Fitting a minibinder to the strands and loops of LolB

The surface this binder covered on LolB, an outer-membrane lipoprotein from Burkholderiales, had two main parts. One was a stretch of beta strands where small and hydrophobic residues lay among positively charged ones. The other was a loop presenting a proline and a leucine.

Target sequence: MRRLALWALALLMAGCASPPPAPSSGWAGKLGYQVEASAERRAQAGSALFELQGGPERGQIQLNSPLGTALAHAAWGTDGVWLDDGQGRRRFAHLDELAQALGDALQGPALPLTALFDWLEGRPQAEHPHQAGPDGFEQLGWKVQRQEQTLTLSRPAQGGQGAIRLRILLTPAP

Starting minibinder, 70 residues: SFRFARADLTDREFEQLMERIFQSAGPDGSDEDFDEVERFLASQGSPLAREYLRKMREFRRFHRQIYGQQ

The two are predicted to dock like this:
Amino acid sequence: MRRLALWALALLMAGCASPPPAPSSGWAGKLGYQVEASAERRAQAGSALFELQGGPERGQIQLNSPLGTALAHAAWGTDGVWLDDGQGRRRFAHLDELAQALGDALQGPALPLTALFDWLEGRPQAEHPHQAGPDGFEQLGWKVQRQEQTLTLSRPAQGGQGAIRLRILLTPAP
Amino acid sequence: SFRFARADLTDREFEQLMERIFQSAGPDGSDEDFDEVERFLASQGSPLAREYLRKMREFRRFHRQIYGQQ
């Protein structure tokens, strides 16, 4: 049984390793953020390990502390939008509300989930205008830069919140 | 392990200390602070302290990758 499972896993891994210019089924890595202090709020910073699967219409995300402690698990799709962060399971009407709740689980800003799938691929979201730049683009109020396995997102201070910088380090498939 | 617990901290107190250190390790965390934590962990003789020393070293590399080149 274990040898058959290892062969099946190895075949799947070999297939994924052969064709992948980018992960078609998901992303994994490390993220860190900082939010500058403002008149109304103290500076915030934090980091997490993440696994993200699927896309904006159906997907899931797992967040762990850098020490490996589970922080949040969320999923969205035709069955709904939900989050489990140790405070019980919560449901949401929209993906934007989940994005805010995931930010809260990191004690930080909302994560830009809807656009993030395109930004992880190194491209702007097609549904909204963007402005091209030398190392990336600006879209939805964010400056987006992708270089190799690093995605950097930044947003200037606005609405009583300080400037935000979010850096994502993508982990190669094992 | 008993050795780490007898070094002035229970396992729970040690874990809480580590979480506070990681919570404070945003972009303004210093190498001096991290060096002090590593010296403390290295001075302990328990398997738990060695595990956290490994985690701290991995975290410092991660911290430089996330917050370096500001």

Every structure and binding outcome here was predicted, and nothing was measured.

In the starting model, the binder's E19 and F22 on helix 2, with Y52, K55 and F59 on helix 4, gathered around the target's loop at P66 and L67. Farther along helix 4, F62, Q65, I66 and Y67 lay against the strands. A script chose the edits, making each mutant from the best design so far, called the parent.

The first mutant carried F59Y and I66S, which were predicted to make it a weaker binder than the parent. F59 had rested on the target's P66, and I66 against its G32, R167 and L169. The mutant had no reliable placement on LolB. Both edits added a hydroxyl to a nonpolar contact, and serine also removed bulk, so either could have been responsible.

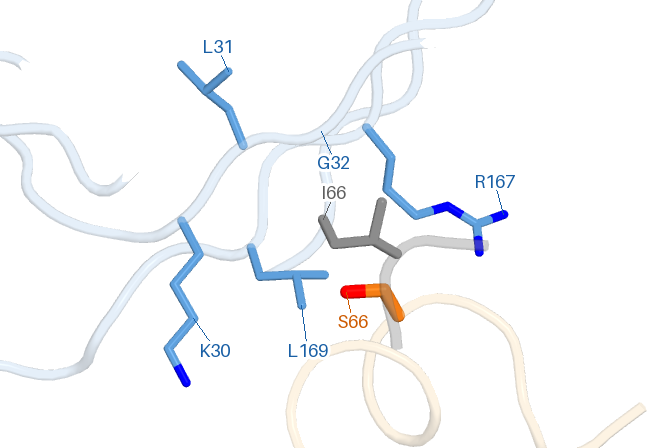
I66S overlaid on the parent's pose near target G32, R167 and L169, with the old side chain gray, the new one orange and target residues blue. Throughout, dashed lines are the polar contacts of just the one model drawn; the text goes by what most predictions agree on, which may be fewer bonds.

Following E19D, F62G and I66R, the binder was expected to bind less tightly. E19 had touched the target's L67, while F62 had covered its K30, S47 and L169. No dependable pose emerged. Glycine removed the ring and tends to loosen helices, and arginine at 66 may have been repelled by the target's R167.

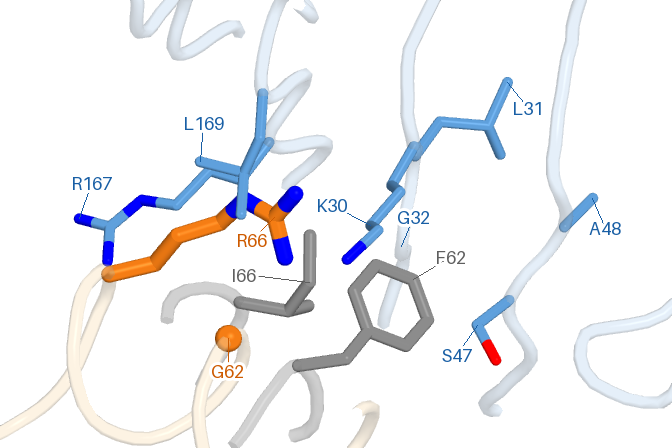
F62G and I66R overlaid on the parent's pose, with target K30, S47, R167 and L169.

The binder with S30T, I66L and Y67F roughly matched the parent in predicted binding. Its loop position 30 made no lasting contact either way. In a shifted pose, L66 met the target's L31, G32 and L169, and F67 leaned on the target's Q34 in place of tyrosine's hydrogen bonds to the Y33 and G46 backbone. Binder F62 gained the target's L49 and P66, but Q65 lost its backbone hydrogen bond to the target's R167. Gains and losses may have cancelled.

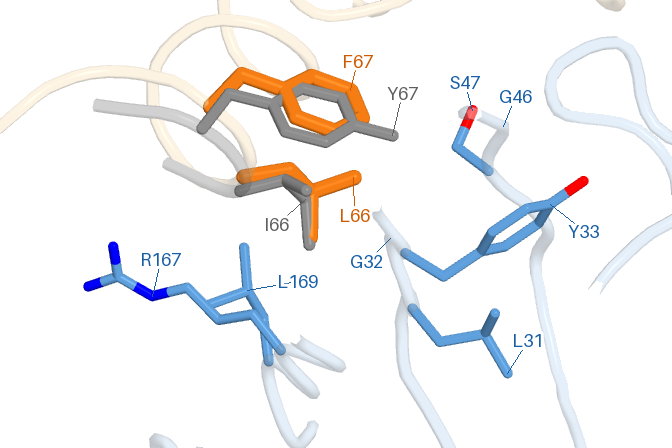
I66L and Y67F beside target L31, G32, Y33, G46 and L169.

Against LolB, the F62R and Q70R mutant was predicted to perform worse than the parent, and its placement was uncertain. The edits replaced the ring beside the target's K30 and a terminal glutamine that had hydrogen-bonded to the target's Q34. Extra positive charge plausibly suited these already basic strands poorly.

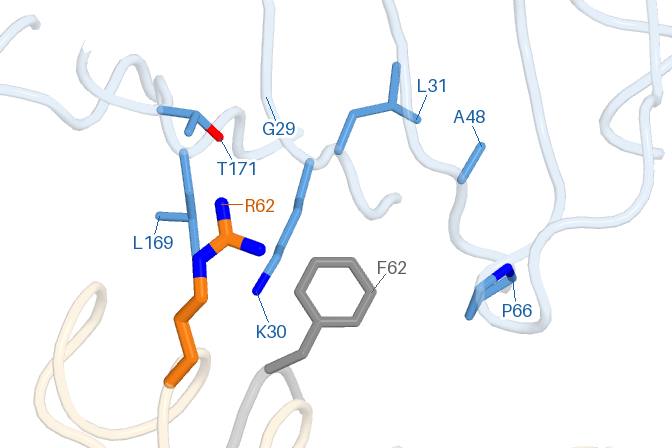
F62R overlaid on the parent's pose near target K30, P66 and L169.

Together, F22H, P27V and Q65N lowered the binder's predicted affinity. In the parent, F22 had touched the target's L67, the loop residue P27 its Q34, and Q65 its R167 and L169. Histidine may have been too polar a partner for leucine, but without a trustworthy model of the complex, the cause stayed open.

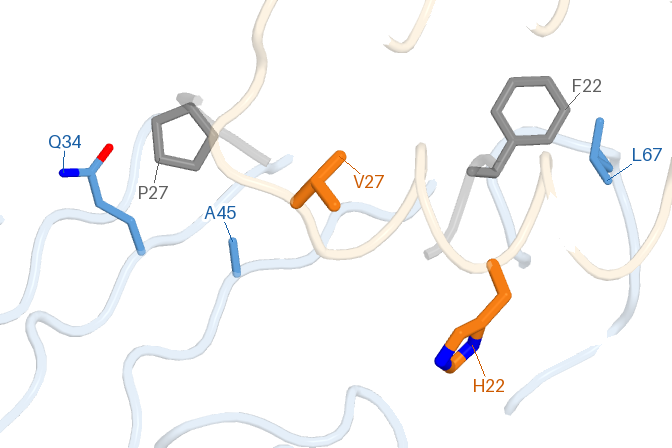
P27V and F22H overlaid on the parent's pose, with target Q34, A45 and L67.

After F22L and Q70A, the binder was expected to hold on about as tightly as the parent. The pose shifted, yet L22 still met the target's L67, suggesting that this contact did not require an aromatic ring. A70 gave up the hydrogen bond to the target's Q34 with no evident net cost.

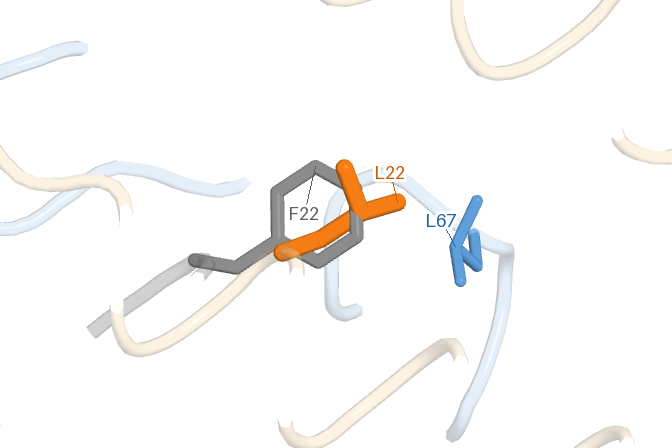
F22L beside target L67.

The binder with F59Y, I66Q and Y67Q underperformed the parent in the predictions and could not be placed with confidence. The original residues had spanned the site, from the target's P66 to the backbone of its Y33 and G46. Glutamine at 66 offered more bulk than serine, so polarity may have been the shared problem, although both mutants also carried F59Y.

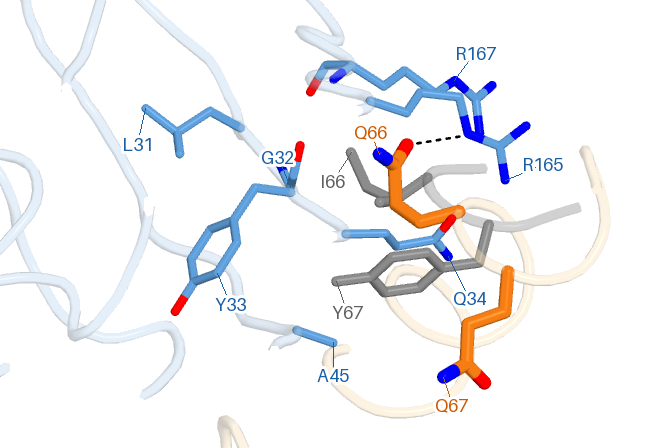
I66Q and Y67Q with target G32, Y33, Q34 and R167.

Against the target, the M56F, F62T and I66L mutant was predicted to perform better, and it became the parent. Position 56 on helix 4 had no stable contact before or after. T62 touched the target's K30, covering less than phenylalanine had, while L66 settled against the target's K30, L31 and L169. The pose shifted, and binder Y67 gained the target's G32. A smaller residue at 62 may have let the helix reseat, though no edit was tested alone.

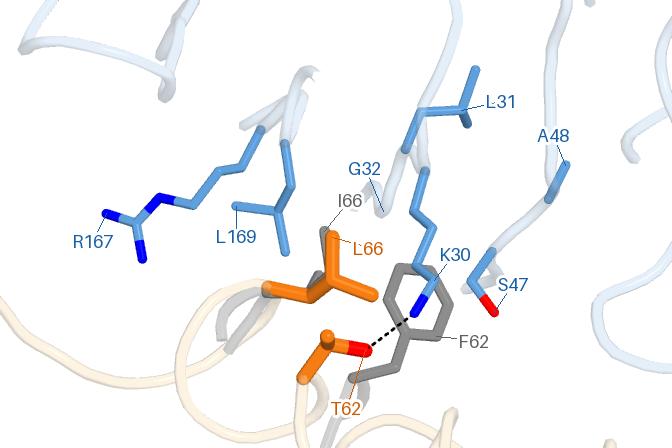
I66L and F62T among target K30, L31, S47 and L169.

K55V and E58D left predicted affinity about equal to the new parent's, and were not kept. V55 still touched the target's L67 but lost lysine's hydrogen bond to that residue's backbone. D58 preserved the salt bridge that E58 made with the target's K30. Keeping the packing and the charge was apparently enough at these helix 4 positions.

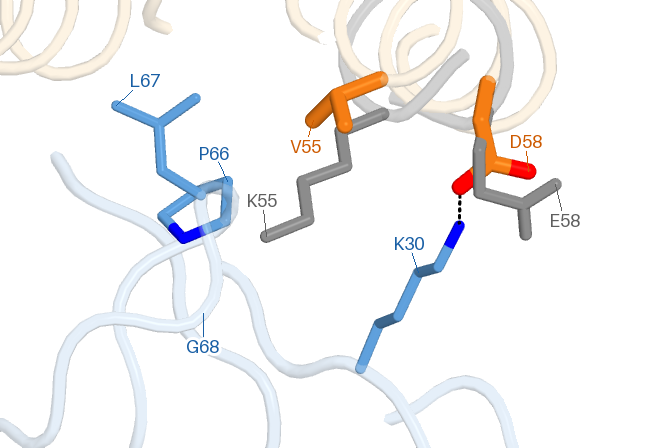
K55V and E58D with target K30, P66 and L67.

Following Y52R and L66F, the binder was expected to bind far less tightly, and no convincing pose was found. Y52 had lain against the target's L67, and L66 against its K30, L31 and L169. Arginine put a charge at a hydrophobic contact, while phenylalanine may have been too large for the space that leucine filled.

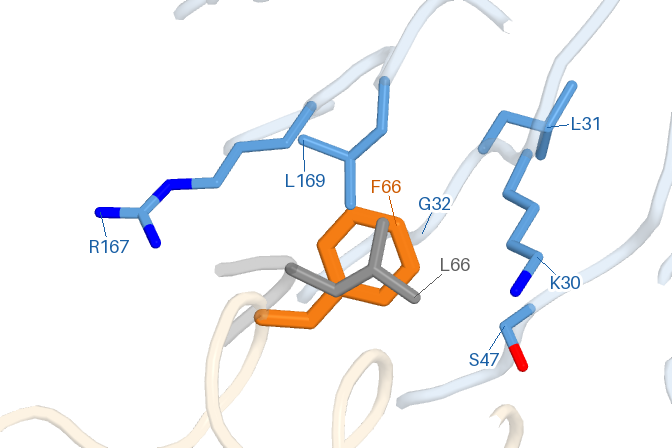
L66F beside target K30, L31 and L169.

The binder with F22E and E58K fell short of the parent in computed binding. F22 had covered the target's P66 and L67, and E58 had paired with its K30. The mutant's contacts were uncertain, but chemistry suggested two penalties: a carboxylate against a nonpolar loop, and one lysine facing another where a salt bridge had been.

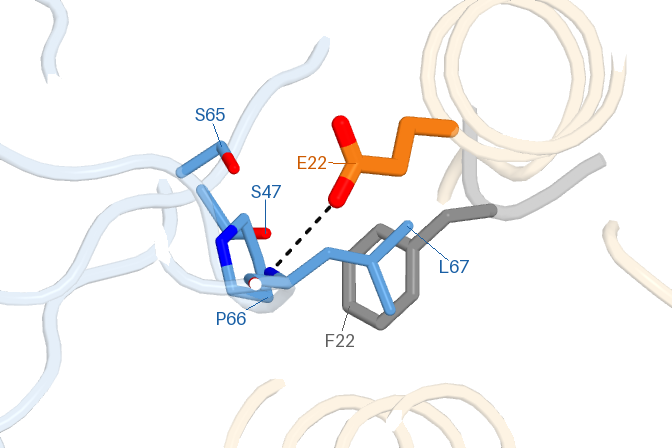
F22E near target S65, P66 and L67.

Against LolB, the E19L and L66D mutant was predicted to perform far worse than the parent, with no reliable pose. In that parent, E19 hydrogen-bonded to the target's S65 and T69, which a leucine side chain cannot do. Aspartate at 66 probably added the cost of pushing a charge against the target's L31 and L169.

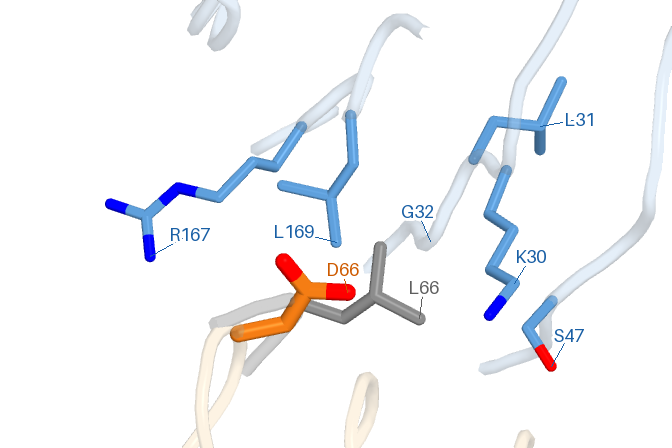
L66D overlaid on the parent's pose near target K30, L31 and L169.

Y67F and Q69P raised the binder's predicted affinity, and both were carried forward. Losing the hydroxyl at 67 removed a hydrogen bond to the target's G46 backbone. In the shifted pose, however, F67 lay against the target's G32, Q34 and S47 and made a backbone hydrogen bond to its R165. Binder position 69, previously without a steady contact, now grazed the target's R165 and R167. Y67F had already appeared in a neutral mutant, so the gain may have depended on the newer parent or on proline stiffening the tail.

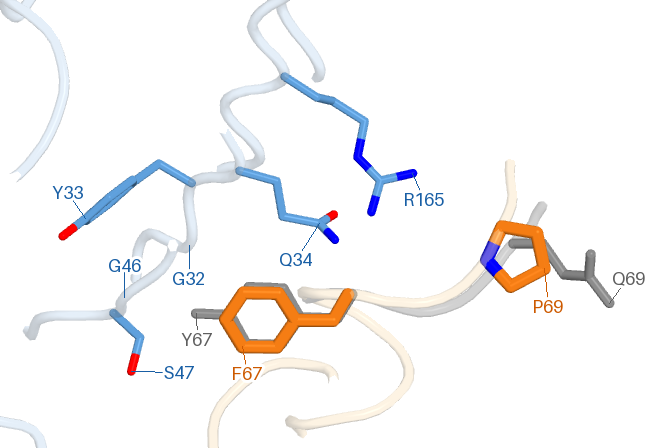
Y67F and Q69P with target G32, Q34, G46, S47 and R165.

After F22V and Q65K, the binder was expected to grip more tightly, and this mutant became the parent. V22 retained the target's P66 and L67, and K65 kept glutamine's backbone hydrogen bond to the target's R167 and its contact with L169. As the pose moved, binder L66 gained the target's G32, but T62 lost the target's L169, and hydrogen bonds from F67 and Q70 to the target's arginines disappeared. These contacts did not readily explain the improvement.

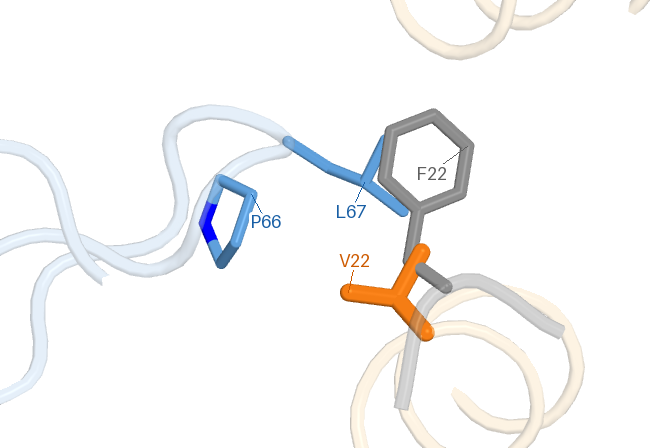
F22V beside target P66 and L67.

The binder with P27A and K65E was predicted to outbind the parent, and replaced it. A27 stayed on the target's Q34 but no longer reached its A45. E65 still touched the target's L169, and exchanged the backbone hydrogen bond to its R167 for a salt bridge with its K30. Binder R61 also ceased to crowd that lysine's like charge, while binder G68 lost a backbone hydrogen bond to R167. Better charge matching was a plausible reason, though P27A could have contributed.

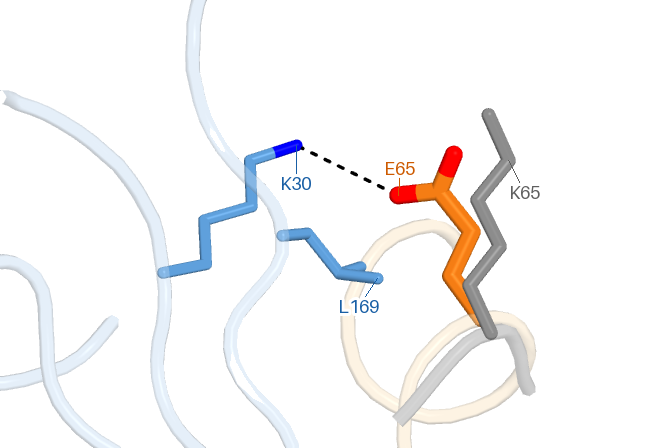
K65E with target K30 and L169.

Against the target, the E58D and L66Y mutant was predicted to perform far worse than the parent. D58 kept the salt bridge to the target's K30. Whereas L66 had touched the target's L31, G32, R167 and L169, Y66 lay against its K30, S47 and L169. Binder E65 lost its salt bridge, and A27 and F67 lost the target's Q34 and G32, respectively. Since E58D had been tolerated in an earlier mutant, the bulky tyrosine was the likelier cause.

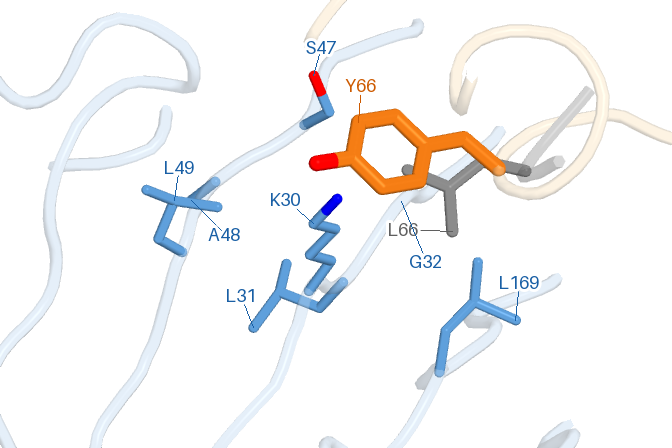
L66Y among target K30, L31, G32, S47 and L169.

L17E, Q23R and E65K left the binder about as potent as the parent in the predictions, so the parent stayed. On helix 2, position 17 made no lasting contact, and position 23 only brushed the target before and after. K65 gave up the salt bridge to the target's K30 and recovered the backbone hydrogen bond to its R167, while binder T62 lost a hydrogen bond to K30. That even result cautioned against crediting the earlier gain to E65 alone.

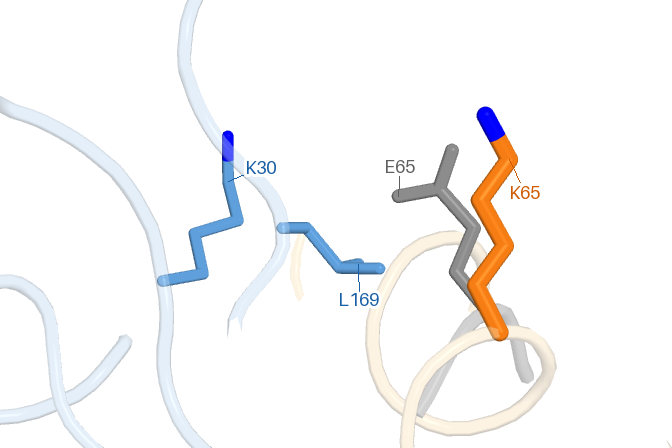
E65K with target K30 and L169.

The best design overall was therefore the mutant that introduced P27A and K65E. It differed from the start by F22V, P27A, M56F, F62T, Q65E, I66L, Y67F and Q69P, had a confidently modelled interface, and was predicted to bind far better.

Final sequence: SFRFARADLTDREFEQLMERIVQSAGADGSDEDFDEVERFLASQGSPLAREYLRKFREFRRTHRELFGPQ

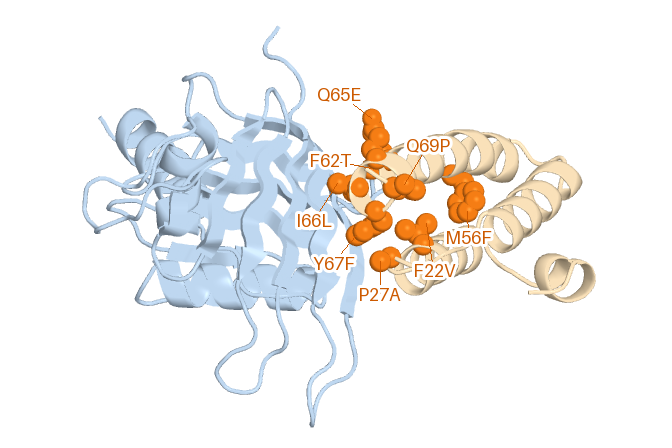
The final complex, with the target pale blue, the binder pale orange and side chains that differ from the start as orange spheres.

On LolB's strands, the predictions favored a medium-sized aliphatic residue at binder position 66, leucine or isoleucine, facing the target's L31, G32 and L169. Every mutant with a polar, charged or aromatic residue there fared worse, though each carried other edits. Next door, phenylalanine at 67 suited the target's G32 and Q34. Around the target's K30, the favored arrangement was an acid at 58 and threonine at 62, with either glutamate or lysine tolerated at 65. Lysine at 58 and glycine or arginine at 62 appeared only in losing mutants.

At the target's P66 and L67, the predictions favored nonpolar cover: valine, leucine or phenylalanine at binder position 22, supported by Y52, F59 and lysine or valine at 55, with E19 hydrogen-bonding to the target's S65 and T69. The combined edits argued against histidine or glutamate at 22, arginine at 52, tyrosine at 59, and aspartate or leucine at 19.